Target, N-(5'-phosphoribosyl)anthranilate isomerase from Bacillota: MKIKICGLCREEEIAAVNEVQPDYIGFVFAQGSRRYVDPRRAALLKQGLSKEVAAVGVFTDAPLEQILQLVYGKVIDVVQLHGNETLEFAEDLKCCCDVPVVKAVSMTEDTYSRDIKRWEHSCVDYLLLDSGRGGTGTAFDYGRIGSPAKPFFLAGGLTPENVAEAARQVLPYAVDMSSGVETGGRKDKEKIEKAVRRIRDVERKIR

Starting design, a 73-residue minibinder: MSKEEFKELVELMKEAAKNDDFTVKFFRNRKGKYYILVYFKPTNAVKLEKLNEEEFKILKELAKELDEKRKKR

Folding the sequences together gives this model.
């Protein structure tokens, strides 16, 4: 089972993940996000990233050329489509590069079941199932996920305290964490370390 | 594409053939759509253009001719 830490934008955060070794990190290129990182800054941060850690670019309805600039410039190793991108857009993207593509599906939309069915048969490599929950004490019903035909990232409201139980219940390809490993709006090395350790423990027990 | 856009693309390909910092690639998707991608490493600039079948054939032949000229230097 893999783990992704999303929303990195500072050099000390890169240093932390180089030490902890998650499988993925995320750079957010979506305009309006408080975690947005400028492409030039992301390129500098990527230069300091361990070669063993894959960089995921997170986009919301971005132009194809913008995504391809970051792929061909080696700023990102994986593309995450987190908007209202079409199947045709994903086909064009896969045609023009050979990196893995993740398509996010919002589990809070009434269409979530249909969206999973549509995207699980598409050219994308992974789904990301986004519960939309912050760590507010409201439980998400993981039973709604079913059994998607593609490997998927589980996202939304995950913390070092709940990630192991969510992982055991859902058995995703990966967990995706962002605010749940932050303190004061910044990535917290101790929380990241705990979360990664918890997922490595789950992986050993499942084997 | 327009005659002006095609001419600009031809001139870009000629420039790219003289400079190793460029990468030129041709793609065809599953639905029979054709593309040319021109990447310039120093700036990470990407130009992606949709082509019809005739344009694709013409530009691929030009790329072949430009490669042959480069080998003869």
């Amino acid at each position: 089972m893999k783990i992704k830490i999303c929303g990195l934008c500072r050099e000390e955060e890169i240093a932390a993940v180089n030490e902890v070794q998650p499988d993925y990190i995320g750079f957010v290129f979506a305009q309006g996000s408080r975690r947005y990182v400028d492409p030039r800054r992301a390129a500098l941060l990527k230069q300091g990233l361990s070669k063993e850690v894959a960089a995921v670019g997170v986009f919301t309805d971005a132009p194809l050329e913008q995504i391809l600039q970051l792929v061909y410039g080696k700023v990102i190793d994986v593309v995450q489509l987190h908007g209202n991108e079409t199947l045709e857009f994903a086909e064009d993207l896969k045609c023009c590069c050979d990196v893995p593509v993740v398509k996010a599906v919002s589990m809070t939309e009434d269409t979530y079941s249909r969206d999973i069915k549509r995207w699980e048969h598409s050219c994308v490599d992974y789904l990301l199932l986004d519960s939309g929950r912050g760590g507010t004490g409201t439980a998400f019903d993981y039973g709604r996920i079913g059994s998607p035909a593609k490997p998927f990232f589980l996202a939304g409201g995950l913390t070092p305290e709940n990630v192991a139980e969510a992982a055991r219940q859902v058995l995703p390809y990966a967990v995706d964490m962002s605010s749940g490993v932050e303190t004061g709006g910044r990535k917290d090395k101790e929380k990241i370390e705990k979360a990664v350790r918890r997922i490595r423990d789950v992986e050993r027990k499942i084997r | 594409m327009s005659k002006e856009e095609f001419k600009e693309l031809v001139e870009l390909m000629k420039e790219a053939a003289k400079n190793d910092d460029f990468t030129v690639k041709f793609f065809r998707n599953r639905k029979g759509k054709y593309y040319i991608l021109v990447y310039f490493k120093p700036t990470n600039a990407v130009k992606l253009e949709k082509l019809n079948e005739e344009e694709f054939k013409i530009l691929k032949e030009l790329a072949k001719e430009l490669d042959e000229k480069r080998k003869k230097r």

The site spans a helical stretch of the target carrying L64, E65, L68, Q69, Y72 and G73, another carrying L87, E88, E91, D92, K94 and C95, and the loop from C96 to D98. It mixes nonpolar surface with acidic side chains, and the binder faces it with three strands and a loop. All structures and binding effects here, however plausible, are computed rather than measured. Substitutions are always in the binder, and each variant is made from the incumbent, the best design so far.

## Variant 1

With K to R at position 25, Y to K at position 35 and L to M at position 37 in place, predicted binding rises sharply. In a shifted pose, position 25 leaves target Y72 to hydrogen-bond with the C95 backbone, lie against C96 and form a salt bridge with D98. Binder K35 pairs with target D92 but gives up the tyrosine's packing on C95 and C96, while binder M37 touches target C96 as well as Y72. Better charge matching may explain the gain, though no substitution is tested alone. All three carry forward.

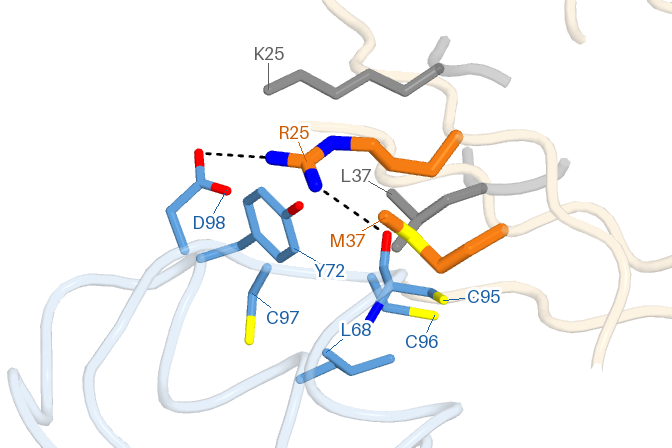
K to R at position 25 and L to M at position 37, with old side chains gray, new ones orange, and target residues including Y72, C96 and D98 blue. The close-ups each come from a single predicted structure, whose polar contacts are dashed; the text goes by what most predictions agree on, which may be fewer bonds.

## Variant 2

Relative to the incumbent, the variant with R to S at position 25, K to M at position 31 and L to F at position 48 is predicted to bind less well. The short binder S25 makes no lasting contact, and M31 cannot keep the salt bridge to target E88. Binder F48 extends to target D92 and C96, but the added packing apparently does not repay the lost charge pairs.

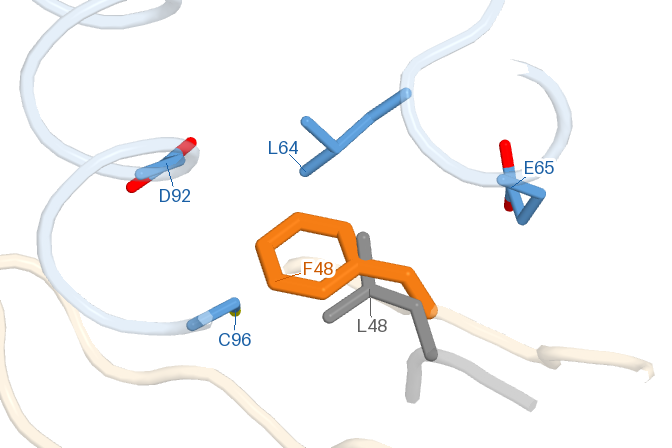
L to F at position 48, with target L64, E65, D92 and C96.

## Variant 3

Against the incumbent, the combination of R to H at position 25, F to R at position 27 and R to L at position 30 loses heavily on modelled binding. It cannot be placed reliably on the target, so its contacts are unknown. Removing the arginines paired with target D98 and E91, along with the ring covering C95 and C96, may leave too little to anchor it.

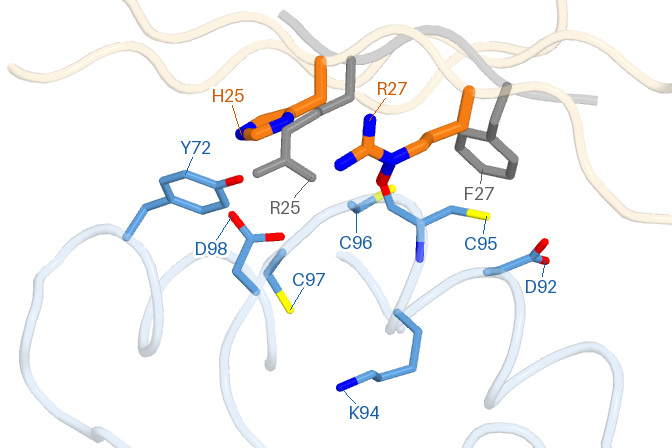
F to R at position 27 and R to H at position 25, near target D92, C95, C96 and D98.

## Variant 4

For F to H at position 27, R to Y at position 30 and M to L at position 37, the predicted effect on binding is strongly unfavorable. No dependable bound arrangement emerges. In the incumbent, binder F27 and M37 meet at target C96, and binder R30 pairs with target E91, so packing and charge attraction may suffer together.

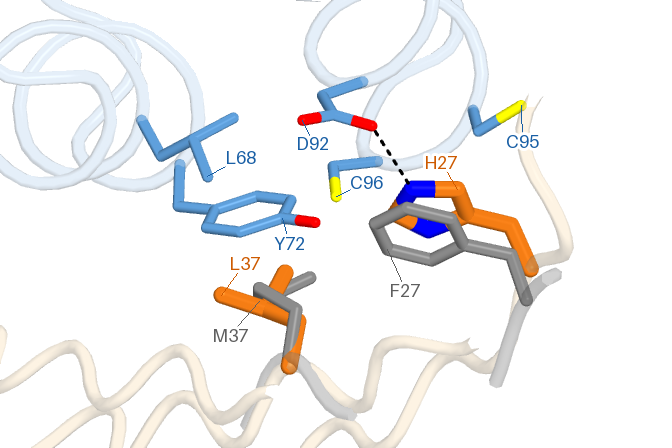
F to H at position 27 and M to L at position 37, near target Y72, C95 and C96.

## Variant 5

With R to L at position 25 and Y to I at position 39 in place, modelled binding falls. The binder shifts, and both new side chains rest on target Y72. Leucine cannot reproduce the arginine's polar links to target C95 and D98, a plausible cost despite new salt bridges from binder K31 and K33.

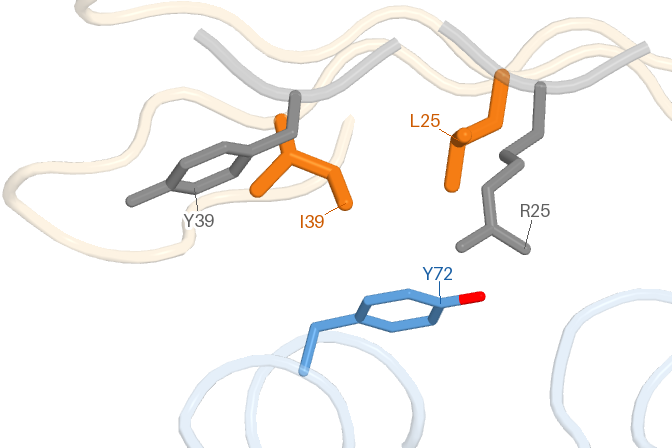
R to L at position 25 and Y to I at position 39 beside target Y72, with the old binder laid onto the new pose.

## Variant 6

Relative to the incumbent, the variant with N to L at position 29, R to H at position 30 and V to A at position 46 is expected to bind much worse. Binder L29 rests on target D92, replacing a hydrogen bond to E88. Binder H30 hydrogen-bonds to target D92 but lacks the E91 salt bridge, and the smaller binder A46 loses target E65 and L68. The pose also moves, taking binder R25 off target C95 and C96, which suggests disruption across the interface.

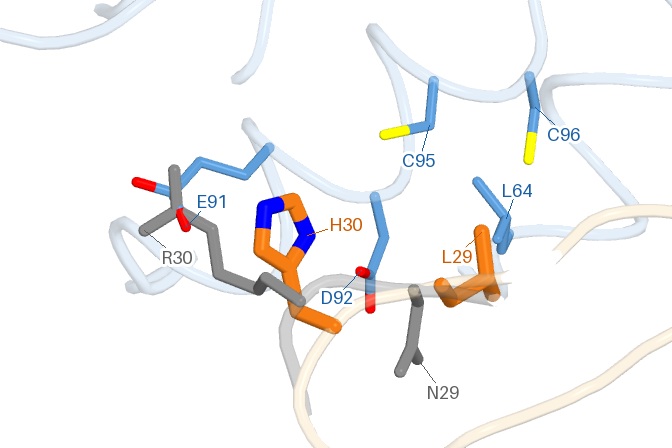
R to H at position 30 and N to L at position 29 near target E91 and D92, with the old binder superimposed on the new pose.

## Variant 7

Against the incumbent, the set of F to W at position 27, K to P at position 35 and N to E at position 44 loses badly on computed binding. Its placement is too uncertain to read contacts. Proline removes the charge that paired with target D92 and, lacking a backbone NH, may distort the binder's second strand. Tryptophan could also crowd target C95 and C96.

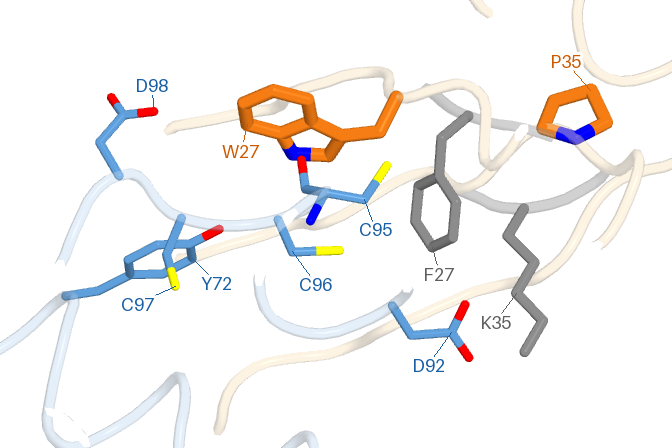
F to W at position 27 and K to P at position 35, near target D92, C95 and C96.

## Variant 8

For F to H at position 27, M to Y at position 37 and N to M at position 44, the expected effect on binding is very unfavorable. No trustworthy pose results. Binder N44 holds target Q69 through a backbone hydrogen bond, so the likelier trouble is that more polar rings replace the nonpolar side chains around target C96.

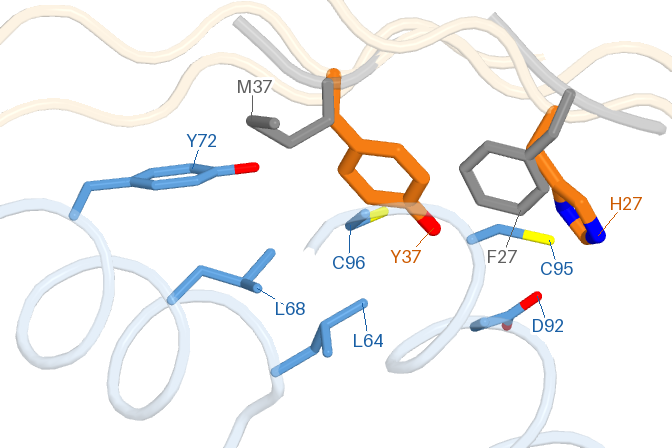
F to H at position 27 and M to Y at position 37, near target L68, Y72, C95 and C96.

## Variant 9

With F to M at position 27 and V to A at position 46 in place, predicted binding falls steeply. Binder M27 touches the same target residues as the phenylalanine, while A46 loses target L68 and gains a backbone hydrogen bond to Q69. Binder R25, though unchanged, loses its polar links to target C95 and D98. The original side chains may therefore help hold the binder where that arginine can engage.

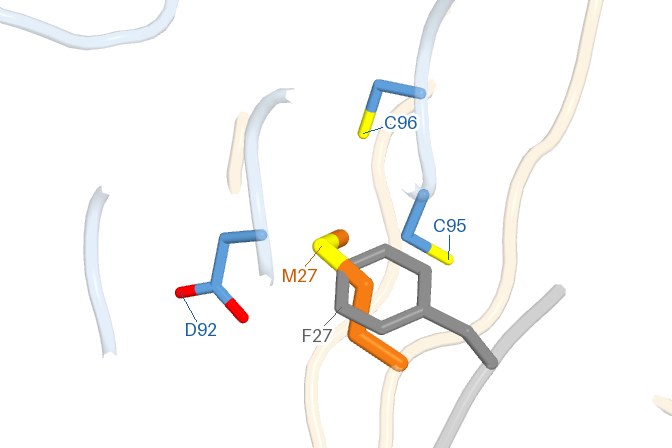
F to M at position 27, with target D92, C95 and C96.

## Variant 10

Relative to the incumbent, the variant with F to L at position 27, K to T at position 31 and M to L at position 37 is predicted to bind far worse. Its position on the target is unresolved. Threonine removes the charge facing target E88, and the leucines, although nonpolar, may have the wrong shape to cover target C96.

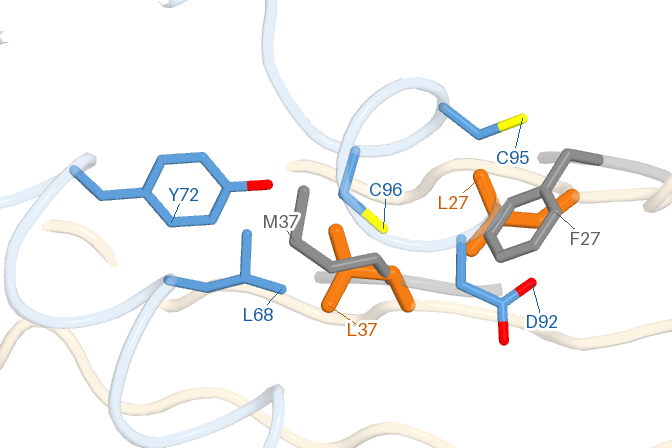
M to L at position 37 and F to L at position 27, near target Y72, C95 and C96.

## Variant 11

Against the incumbent, the combination of L to D at position 12, K to R at position 31 and K to E at position 33 wins on modelled binding. Binder R31 keeps the salt bridge to target E88, while positions 12 and 33 have no stable target contact before or after. Binder N29 and K35 actually lose their links to target E88 and D92, respectively, so the contacts do not explain the gain. All three substitutions join the incumbent.

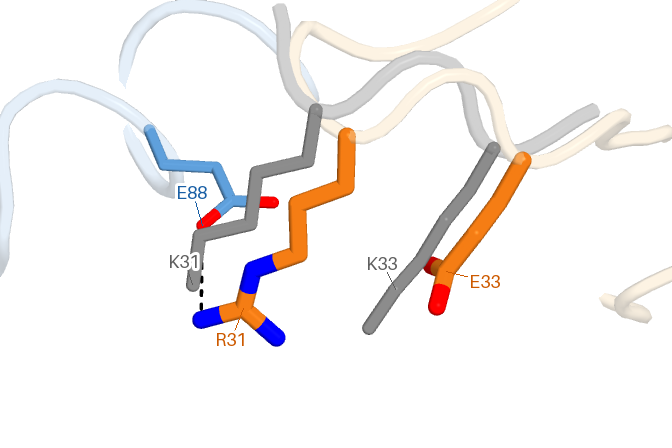
K to R at position 31 and K to E at position 33, with target E88.

## Variant 12

For R to Q at position 25, Y to W at position 39 and L to F at position 48, the computed effect on binding is strongly unfavorable. Binder Q25 only grazes target C95 and C96 and has no salt bridge to D98. Binder W39 stays on target Y72, and binder F48 again broadens its packing. Losing the arginine is a likely cause, perhaps compounded by repulsion as binder E33 approaches target E88.

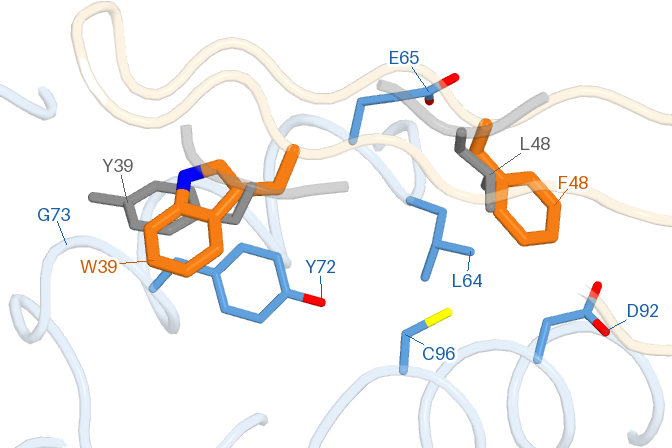
L to F at position 48 and Y to W at position 39, near target L64, E65, Y72 and C96.

## Variant 13

With F to L at position 26 and K to R at position 72 in place, predicted binding stays about level. Neither binder position engages the target consistently, before or after. Binder K35 regains its salt bridge to target D92 without evident benefit, suggesting that this pair matters little. Neither substitution is kept.

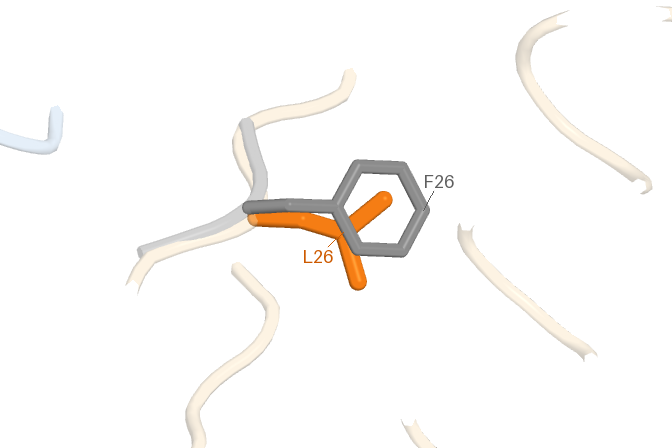
F to L at position 26, with no target residue close enough to draw.

## Variant 14

Relative to the incumbent, the variant with F to V at position 27, R to Y at position 31 and Y to L at position 39 is expected to bind much worse. Binder V27 reaches target C95 but no longer D92 or C96. Binder Y31 touches target E88 without a charge pair, and binder L39 remains on target Y72. Reduced coverage and weaker charge attraction plausibly share the cost.

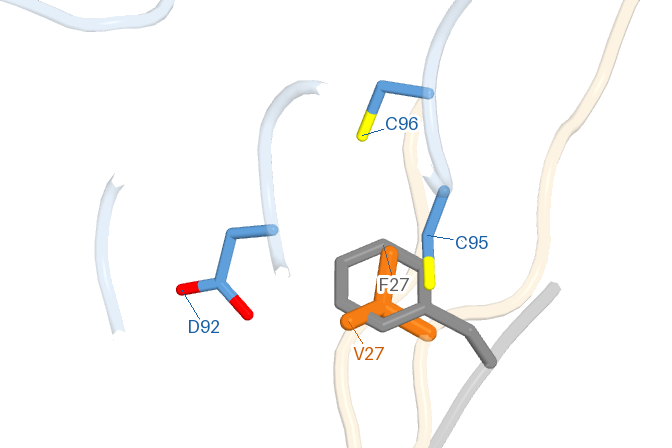
F to V at position 27, with target D92, C95 and C96.

## Variant 15

Against the incumbent, the set of R to M at position 30, Y to F at position 39 and L to R at position 48 loses on computed binding by a wide margin. No reliable complex is predicted. Methionine cannot form the salt bridge to target E91, and arginine may be poorly suited to the leucine's place against target L64.

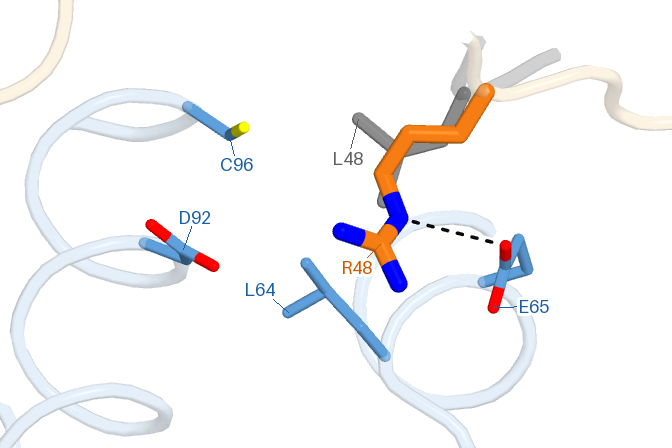
L to R at position 48, with target L64, E65, D92 and C96.

## Variant 16

For F to R at position 27 and R to I at position 30, the predicted effect on binding is unfavorable. Binder R27 keeps the phenylalanine's packing partners and adds a salt bridge to target D92, but binder I30 only brushes target E91. The new charge pair apparently cannot make up for losing both the ring and the pairing with E91.

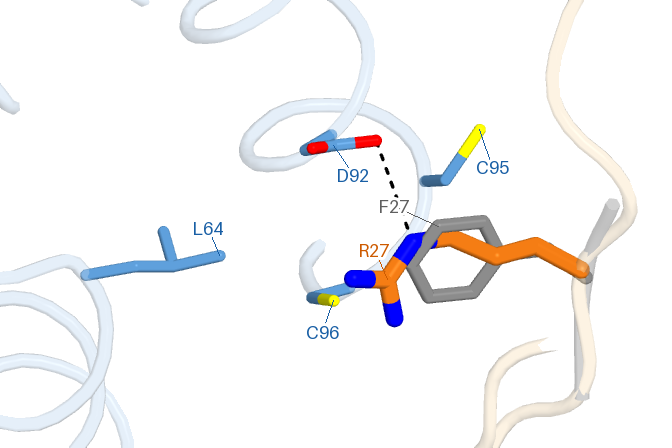
F to R at position 27, with target L64, D92, C95 and C96.

## Variant 17

With D to G at position 21 and D to E at position 67 in place, predicted binding rises. Position 21 lies in a binder loop and position 67 in its second helix. Neither holds a target contact before or after, so contacts leave the gain unexplained. Both substitutions are kept.

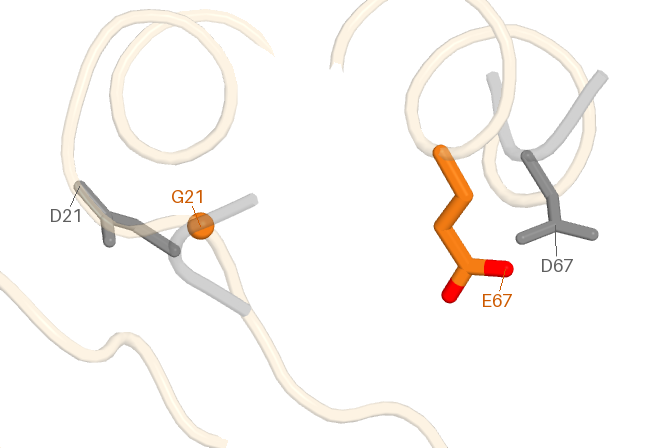
D to G at position 21 and D to E at position 67, with no target residue near enough to show.

## The resulting design

Variant 17 is the best design overall: MSKEEFKELVEDMKEAAKNDGFTVRFFRNRRGEYKIMVYFKPTNAVKLEKLNEEEFKILKELAKELEEKRKKR

It carries the substitutions of variants 1, 11 and 17, has a confidently modelled interface, and is predicted to bind far better than the start.

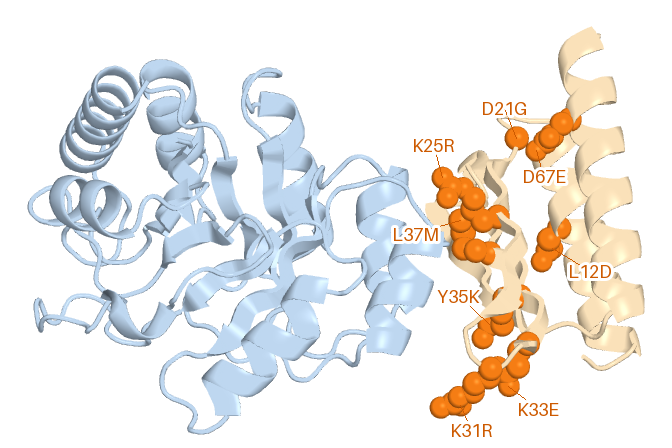
The whole final complex, with the target pale blue, the binder pale orange and side chains that differ from the start as orange spheres.

The predictions favor nonpolar packing bordered by positive charge. Binder F27 and M37 cover the target's C95 and C96 patch, and binder T23, M37 and Y39 surround target Y72. Binder V46 and L48 supply aliphatic packing along target L64, E65, L68 and Q69, beside a backbone hydrogen bond from binder N44. Binder R25, R30 and R31 pair with target D98, E91 and E88, respectively, and R25 also reaches the backbone of target C95.

Because substitutions come in groups, individual preferences remain inferences. The predictions favor keeping long, positively charged side chains at positions 25, 30 and 31, phenylalanine at 27, methionine at 37 and tyrosine at 39. They disfavor variants that trade those charges for extra packing, replace the ring at 27, shrink position 46, put a charge at 48 or introduce proline into the second strand.